# Antibody Fv variants against 5-carboxymethyl-2-hydroxymuconate isomerase

The target is 5-carboxymethyl-2-hydroxymuconate isomerase from Limnohabitans.

Target sequence: MPHLIIQYTAQLDAETDMGELCQTLSDTMLAAKHPDGQAVFPIGATRVLAFATTHAVIADGSGDYAYVYLNFRVAKGRTPEMIAQVGQSLLTATQAHFAEVFAQRPIGITLQIDEGHEVFNAVHNNLHPLFNKP

Starting Fv, numbered sequentially along each chain: VH: QVQLVQSGAEVKKPGSSVKVSCKASGGSYKYLVDSWVRQAPGQGLEYLGWISAEYDVAKYNEKFKGRVTITADKSTSTAYMELSSLRSEDTAVYYCARQVFIPEEGGAEWYWGQGTMVTVSS VL: DVVMTQSPLSLPVTLGQPASISCRSSQSVLTTYGYNRLYWFQQRPGQSPRRLIYKGSTRASGVPDRFSGSGSGTDFTLKISRVEAEDVGVYYCMQALKFPLTFGQGTKLEIK

The two are predicted to dock like this:
């Protein structure tokens, strides 16, 4: 259940393409492979959702500060090494996306990965059948 | 203080390619991009794109996508701009410019190279 | 692309007199928290451009105080209170909010 949520300060919609970031991060997650070459994340379960803030204060609120807060939730069962590798790949891709923005203005990025421990989990979709292999 | 030194002037024929280098001295690669801008004779400035050598990622003005390639060699502190399928209207001075976040200002400084004249003529 | 329009394109000025250059953007370059992503560059004859003003109104370090920037959103002005011989050159505004970065056409300042 690879679920990536991005919360970002709204001025960034004028400064960069947040939709492009979502696609880049989805590609990064889908490119992740185990040592045997198997995909780490199933295509039909992978999602990246970005939300511009309606209201925000960053640091002390004294200036025009931007922030990008990425929360990636994964199911248990992957090794700590695999999680760290995916985290670094997502962080690197995010840093690359914002390279020019970092050259222009004050901005911060935080990436967190949480392993889920669901007490209840239900899935209802017709997306998985689209990506099942024969 | 960053200094950017570009390669020398070039004369090219239509249909060929040119590759301009831009060597940086001083500074780090943190919080910066190297941009490329051109200026046709008697004309204004036109933005081509940028590269982050730190992350090895480049972005191009769509007007030039497919003809321009921007690269960097971190080990030699040198950025490159290559323009292919040259036409006479590509005759211009090509500048590299390092865009650097200055924490004390909360904004960016721009350090410009000396420019490289590229002349495209039959 | 954000279109930057300068006026005048040619500006002959008598030494010691003021000069004023206008820049208009097709879209606002003001961020939500009051920053204008607007630069003014000076290009002296035969030289590379240099930064004069950033954030629309903040003078860069080492730039004489006879240069000032004003305006917000879509309309900006560069003023030189007393033109000196060394001020001859072309002046460009540039927006740095939306890729690709775009410049005005330039204003050529000359001493008449």
């Amino acid at each position: 259940m690879p679920h990536l949520i991005i919360q970002y300060t709204a001025q960034l919609d004028a400064e960069t393409d947040m939709g492009e970031l979502c696609q880049t991060l989805s590609d990064t997650m889908l490119a992740a492979k185990h040592p045997d070459g198997q995909a780490v994340f199933p295509i039909g379960a992978t999602r990246v959702l970005a939300f511009a803030t309606t209201h925000a204060v960053i640091a002390d609120g004294s200036g025009d500060y931007a922030y990008v807060y990425l929360n990636f939730r994964v199911a248990k069962g992957r090794t700590p090494e695999m999680i760290a590798q995916v985290g670094q790949s997502l962080l690197t891709a995010t840093q690359a996306h914002f390279a020019e923005v970092f050259a222009q203005r004050p901005i911060g990025i935080t990436l967190q990965i949480d392993e889920g421990h669901e007490v209840f989990n239900a899935v209802h979709n017709n997306l998985h059948p689209l990506f099942n292999k024969p | 203080q960053v200094q950017l030194v570009q390669s020398g002037a070039e004369v090219k024929k239509p249909g060929s390619s040119v590759k301009v280098s831009c060597k940086a001295s001083g500074g780090s690669y943190k919080y910066l991009v190297d941009s490329w801008v051109r200026q046709a004779p008697g004309q204004g400035l036109e933005y081509l794109g940028w590269i982050s050598a730190e992350y090895d990622v480049a972005k191009y003005n769509e007007k030039f996508k497919g003809r321009v390639t921007i690269t960097a060699d971190k080990s030699t502190s040198t950025a490159y701009m290559e323009l292919s399928s040259l036409r006479s209207e590509d005759t211009a001075v090509y500048y590299c410019a390092r865009q650097v976040f200055i924490p004390e200002e909360g904004g960016a400084e721009w350090y410009w190279g000396q420019g490289t004249m590229v002349t495209v003529s039959s | 692309d954000v279109v930057m329009t300068q006026s005048p394109l040619s500006l002959p000025v008598t030494l010691g007199q003021p000069a004023s250059i206008s820049c208009r953007s097709s879209q606002s370059v003001l961020t939500t928290y009051g920053y204008n992503r607007l630069y003014w560059f000076q290009q002296r004859p035969g030289q590379s451009p240099r930064r004069l003003i950033y954030k629309g109104s903040t003078r860069a370090s080492g730039v004489p105080d006879r240069f000032s920037g004003s305006g917000s959103g879509t309309d900006f002005t560069l003023k030189i209170s007393r033109v000196e011989a060394e001020d001859v050159g072309v002046y460009y505004c540039m927006q740095a909010l939306k890729f690709p970065l775009t410049f005005g056409q330039g204003t050529k300042l000359e001493i008449k």

All structures and binding outcomes here are computed predictions, with no experimental measurements behind them.

## Round 1: VH Y55T

VH Y55 lies in CDR-H2, and its contacts are unknown because the starting design has no reliable placement on the target. The predicted outcome of Y55T is a loss of binding. The variant cannot be placed reliably either, so no contact explains the result. The starting design remains the running best.

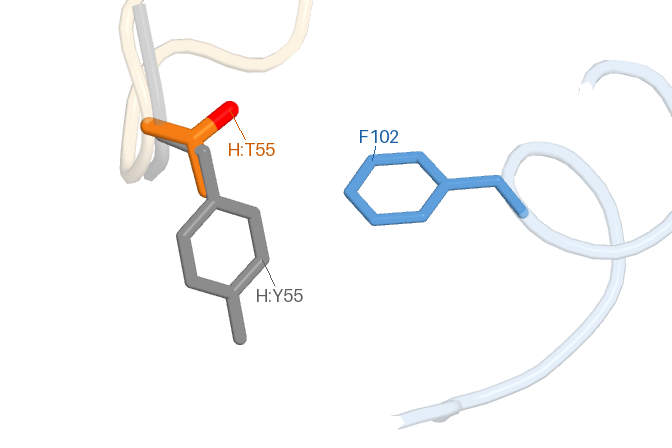
VH Y55T near target F102, with the old binder laid onto the new pose, the old side chain in gray, the new in orange and the target residue in blue. Only one of the repeated predictions is pictured each time, with dashes for its possible hydrogen bonds; only those that persist from model to model count as bonds in the text.

## Round 2: VL L101R

The binder is changed by L101R in CDR-L3, where the leucine has no assignable contacts. What follows for predicted binding is a large enhancement. The Fv now adopts a well-defined pose, with VL R101 lying against target E100 and forming a salt bridge to it. In this background, a charge pair that leucine cannot offer plausibly helps settle the binder. The change is carried forward.

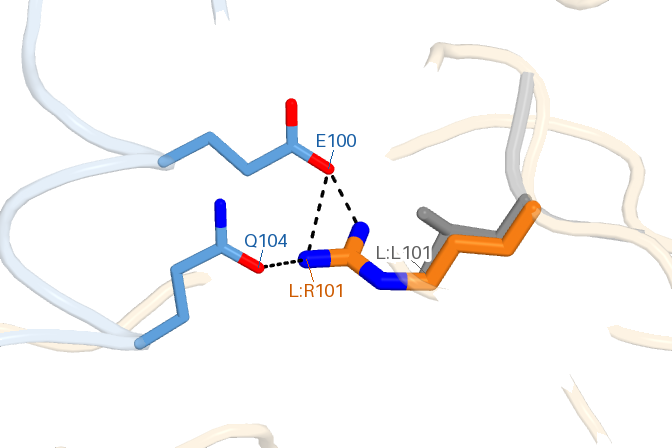
VL L101R with target E100 and Q104.

## Round 3: VH Y31N

VH Y31, in CDR-H1, rests against target F102. In predicted binding, the Y31N variant is essentially unchanged. Asparagine keeps that contact, although VH Q99 no longer packs against target A103. The aromatic ring appears dispensable here, but the change is not adopted.

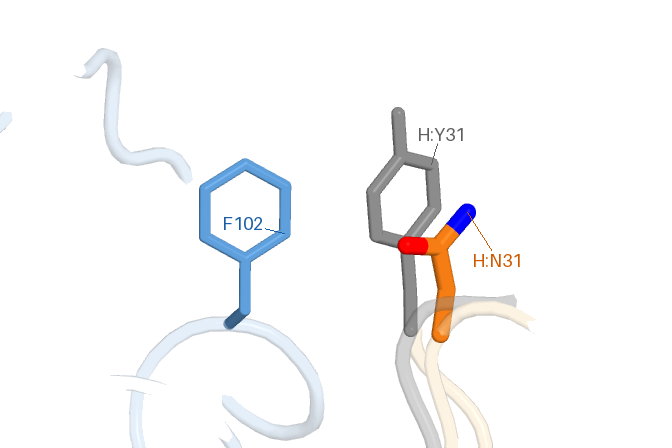
VH Y31N with target F102.

## Round 4: VH F101W

VH F101, in CDR-H3, makes a backbone-to-backbone hydrogen bond with target A103 and packs against target A103, R105 and P106. The computed call for F101W is weakened binding relative to the running best. Tryptophan adds contact with target Q104, but the hydrogen bond disappears, as does the packing of VH V33 against target A103. The larger ring probably pushes the loop backbone out of register. Phenylalanine stays.

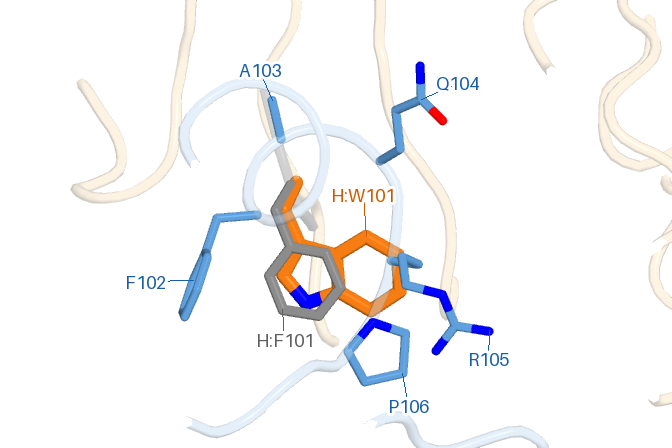
VH F101W with target F102, A103, Q104, R105 and P106.

## Round 5: VH Q99V + VL A96N

VH Q99, in CDR-H3, sits against target A103, while VL A96, in CDR-L3, only grazes target Q104. For this binder, Q99V + A96N is predicted to help binding. VL N96 hydrogen-bonds to target Q104, and VH V99 lightly touches target A103 and Q104. VL T31 gains packing against target D64, while packing is lost between VH W50 and target A99 and between VL R101 and target E100. The new bond to the glutamine is a plausible source of the gain, but neither change is tested alone. Both are carried forward.

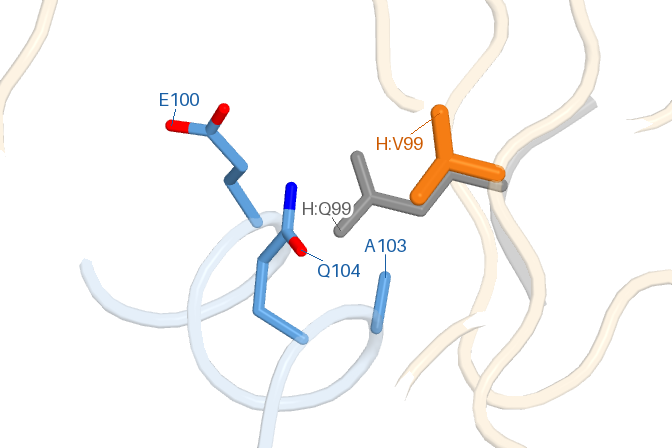
VH Q99V with target E100, A103 and Q104.

## Round 6: VH Y55E

In the running best, VH Y55 lies across the helical target residues Q95, A96 and A99. The modelled outcome of Y55E is a large loss of binding. No dependable pose remains. This alanine-rich patch likely suits a broad ring and offers little to compensate a buried charge; losing the ring could also account for the earlier threonine result. Tyrosine is retained.

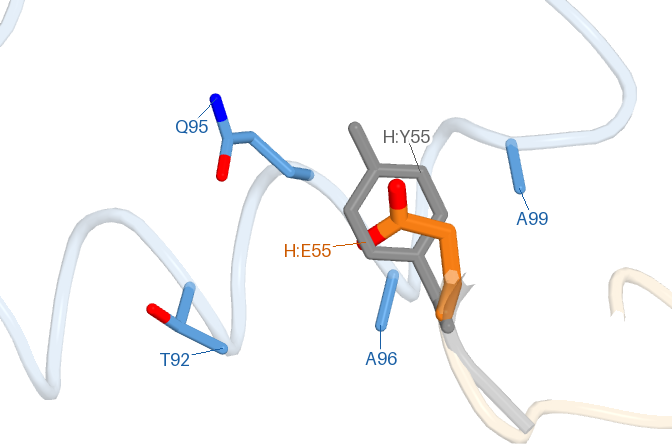
VH Y55E, with the variant laid onto the earlier design's pose, beside target T92, Q95, A96 and A99.

## Round 7: VL T32P

The binder is changed by T32P in CDR-L1, where the threonine just reaches target Q11. What follows for predicted binding is little net effect. Proline fits more closely against target Q11, and VL Y33 gains contact with target T9, but VL T31 loses its packing against target D64. These shifts may offset one another. The running best stands.

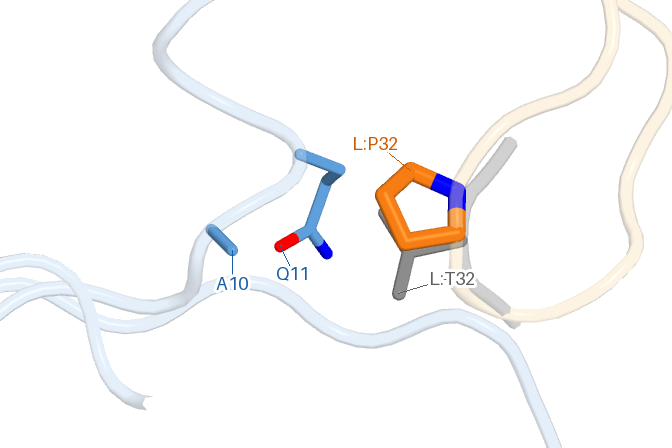
VL T32P with target A10 and Q11.

## Round 8: VH G106E

VH G106, in CDR-H3, makes only glancing contact with target R105 and P106. Binding-wise, the G106E variant is predicted to be improved. Glutamate hydrogen-bonds to target Y65 and packs against target Y65 and P106, although VL T31 loses its packing against target D64. The side chain seems to span a gap that glycine leaves open, bringing a good hydrogen-bond acceptor to the tyrosine. The change is carried forward.

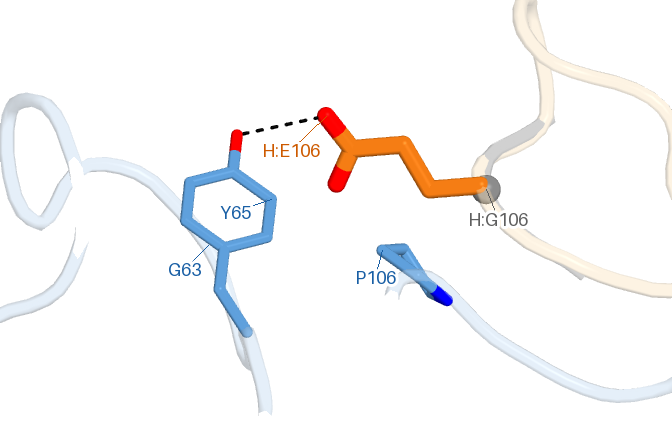
VH G106E with target G63, Y65 and P106.

## Round 9: VL T32S

VL T32 now rests against target Q11. The computed call for T32S is binding about level with the running best. Serine, lacking threonine's methyl group, only brushes target A10 and Q11, which suggests that close packing here contributes little. Threonine stays.

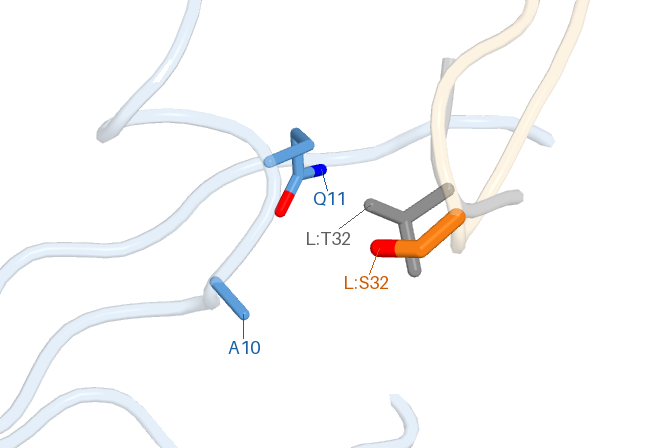
VL T32S with target A10 and Q11.

## Round 10: VH A108L

VH A108, in CDR-H3, sits against target Q104. For this binder, A108L is predicted to hinder binding severely. The variant has no reliable pose from which to read contacts. One reasonable inference is that the space beside target Q104, also the partner of VL N96, admits a methyl group but not a branched leucine. Alanine is retained.

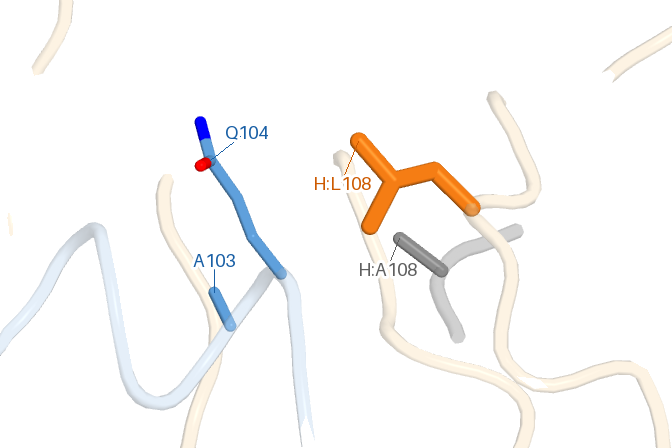
VH A108L with target A103 and Q104.

## Round 11: VL T32I

VL T32 contacts target Q11 in the running best. The predicted outcome of T32I is no real change in binding. Isoleucine packs against both target A10 and Q11, with no evident benefit. Since proline, serine and isoleucine all fare like threonine, the position appears tolerant of shape and polarity. The change is not adopted.

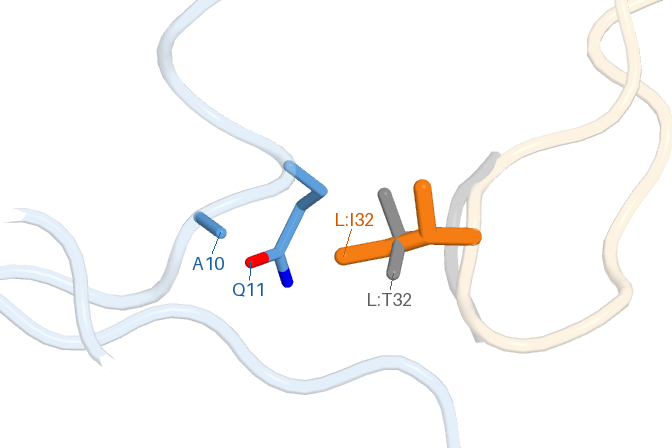
VL T32I with target A10 and Q11.

## Round 12: VH S52F + VL L97P

VH S52, in CDR-H2, skims target A99, and VL L97, in CDR-L3, lies against target A14 and E15. The binder is changed by S52F + L97P, and what follows for predicted binding is impairment. VH F52 packs against target A96 and A99. VH V33 and W50 also gain contact with target A99, while VH Y55 exchanges that residue for target T92. VL P97 scarcely reaches target A14 and E15. The lost leucine packing or the shifted tyrosine could outweigh the added contacts, but the two changes cannot be separated. Neither is kept.

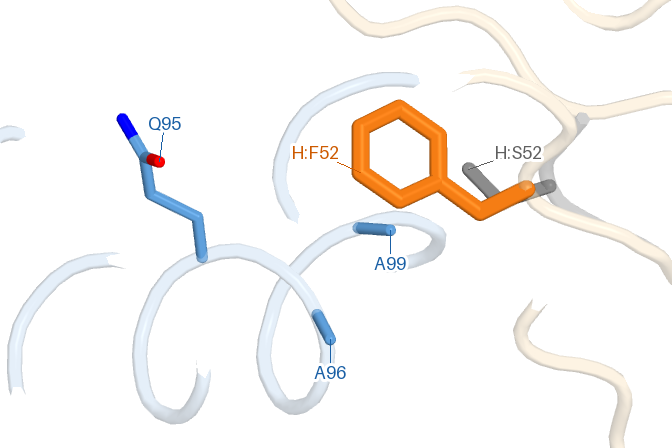
VH S52F with target Q95, A96 and A99.

## Round 13: VL K98M

VL K98, in CDR-L3, leans on target A14. In modelled binding, the K98M variant is about unchanged. Methionine makes the same contact, suggesting that lysine's aliphatic stem matters more here than its charge. The running best keeps lysine.

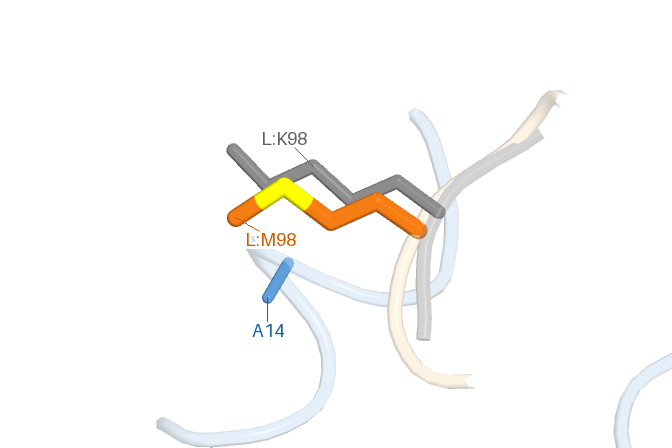
VL K98M with target A14.

## Round 14: VH W50V + VL T31H

VH W50, in CDR-H2, packs against and hydrogen-bonds to target E100, while VL T31, in CDR-L1, hydrogen-bonds to target D64. The computed call for W50V + T31H is weakened binding relative to the running best. Valine hardly reaches target E100, histidine lies against target Q11, and VL Y33 loses its own contact with that glutamine. Losing the hydrogen bonds to both acidic residues is a likely cause, though each change's share is unresolved. Neither is carried forward.

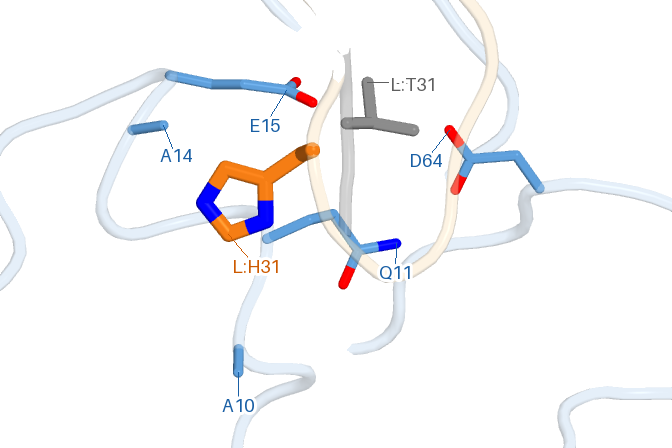
VL T31H with target A10, Q11, A14, E15 and D64.

## Round 15: VL R101L

VL R101 forms a salt bridge with target E100, and R101L restores the starting residue. For this binder, the change is predicted to be roughly binding-neutral. Leucine only grazes target E100 and Q104, but VL Y35 gains a hydrogen bond to the backbone of target S62, and VL N96 packs against target Q104. These contacts, along with the changes adopted since round 2, may explain why arginine matters less than it does in the starting background. The running best retains it.

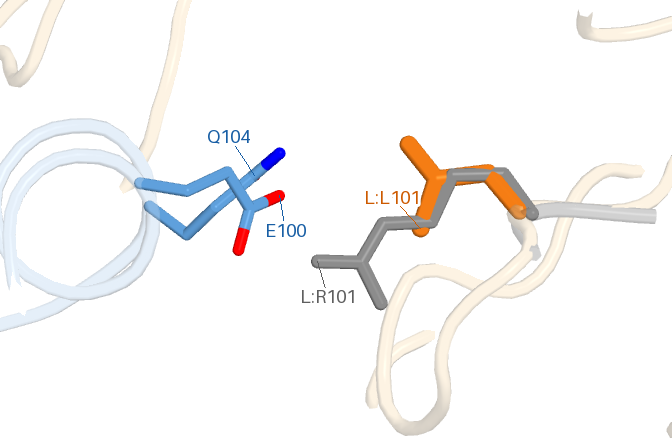
VL R101L with target E100 and Q104.

## Round 16: VH V33W

VH V33, in CDR-H1, nestles against target E100 and A103. The predicted outcome of V33W is a large loss of binding. Tryptophan keeps both contacts and adds target Q104, so the contacts alone do not explain the result. Its bulk may strain the fit against the helix. Valine stays.

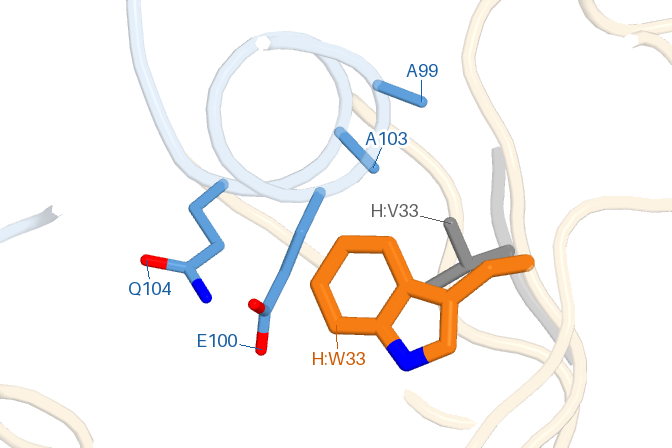
VH V33W with target A99, E100, A103 and Q104.

## Round 17: VH V33N

The binder is changed by V33N, replacing the same valine that meets target E100 and A103. What follows for predicted binding is impairment. Asparagine makes only marginal contact with target E100, A103 and Q104. Taken with the tryptophan result, this suggests a site suited to a compact, nonpolar side chain. The change is not adopted.

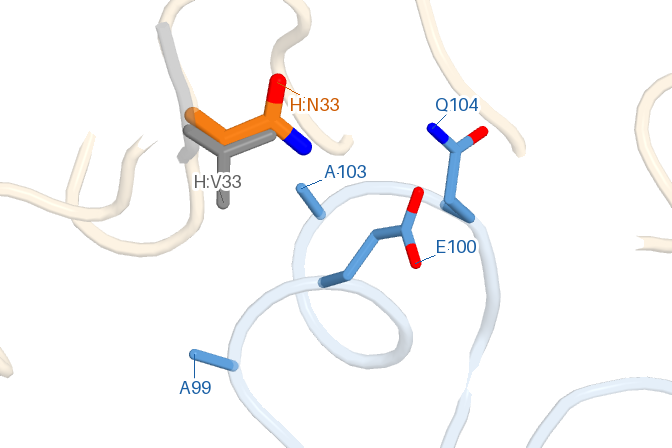
VH V33N with target A99, E100, A103 and Q104.

## VH Q99V + VH G106E + VL A96N + VL L101R

The overall best is the round 8 variant, which has a confidently modelled interface and ranks far above the start in predicted binding.

Final Fv: VH: QVQLVQSGAEVKKPGSSVKVSCKASGGSYKYLVDSWVRQAPGQGLEYLGWISAEYDVAKYNEKFKGRVTITADKSTSTAYMELSSLRSEDTAVYYCARVVFIPEEEGAEWYWGQGTMVTVSS VL: DVVMTQSPLSLPVTLGQPASISCRSSQSVLTTYGYNRLYWFQQRPGQSPRRLIYKGSTRASGVPDRFSGSGSGTDFTLKISRVEAEDVGVYYCMQNLKFPRTFGQGTKLEIK

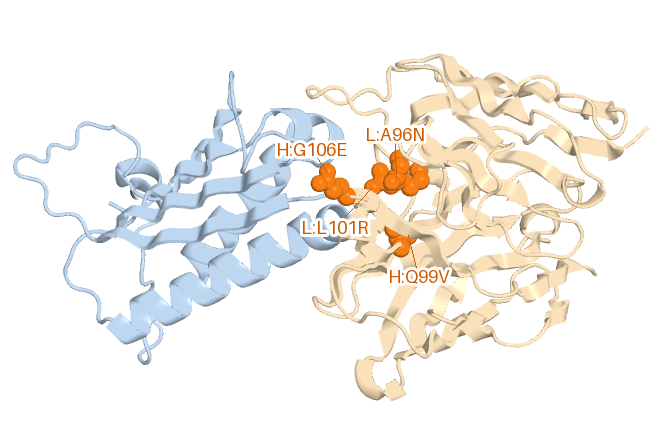
The whole final complex, with the target in pale blue, the binder in pale orange and the side chains that differ from the start as orange spheres.

The predictions favor a binder that fits closely along target Q95 to P106. This calls for tyrosine at VH 55 over the helical alanines, a compact hydrophobic residue at VH 33 and a small one at VH 108. At VH 101, phenylalanine allows both packing and the backbone hydrogen bond to target A103.

Around this core, the favored design supplies polar partners: glutamate at VH 106 for target Y65, and asparagine at VL 96 for target Q104, the latter tested only alongside VH V99. Arginine at VL 101 pairs with target E100, a large predicted benefit in the starting background but dispensable in the final one. Paired changes give more tentative support for keeping hydrogen-bond donors at VH 50 and VL 31, facing target E100 and D64, and leucine at VL 97 against target A14 and E15.

VH 31, VL 32 and VL 98 tolerate the substitutions tried. The predictions disfavor added bulk at VH 33, 101 and 108, asparagine at VH 33, and a small polar or acidic residue in place of the ring at VH 55.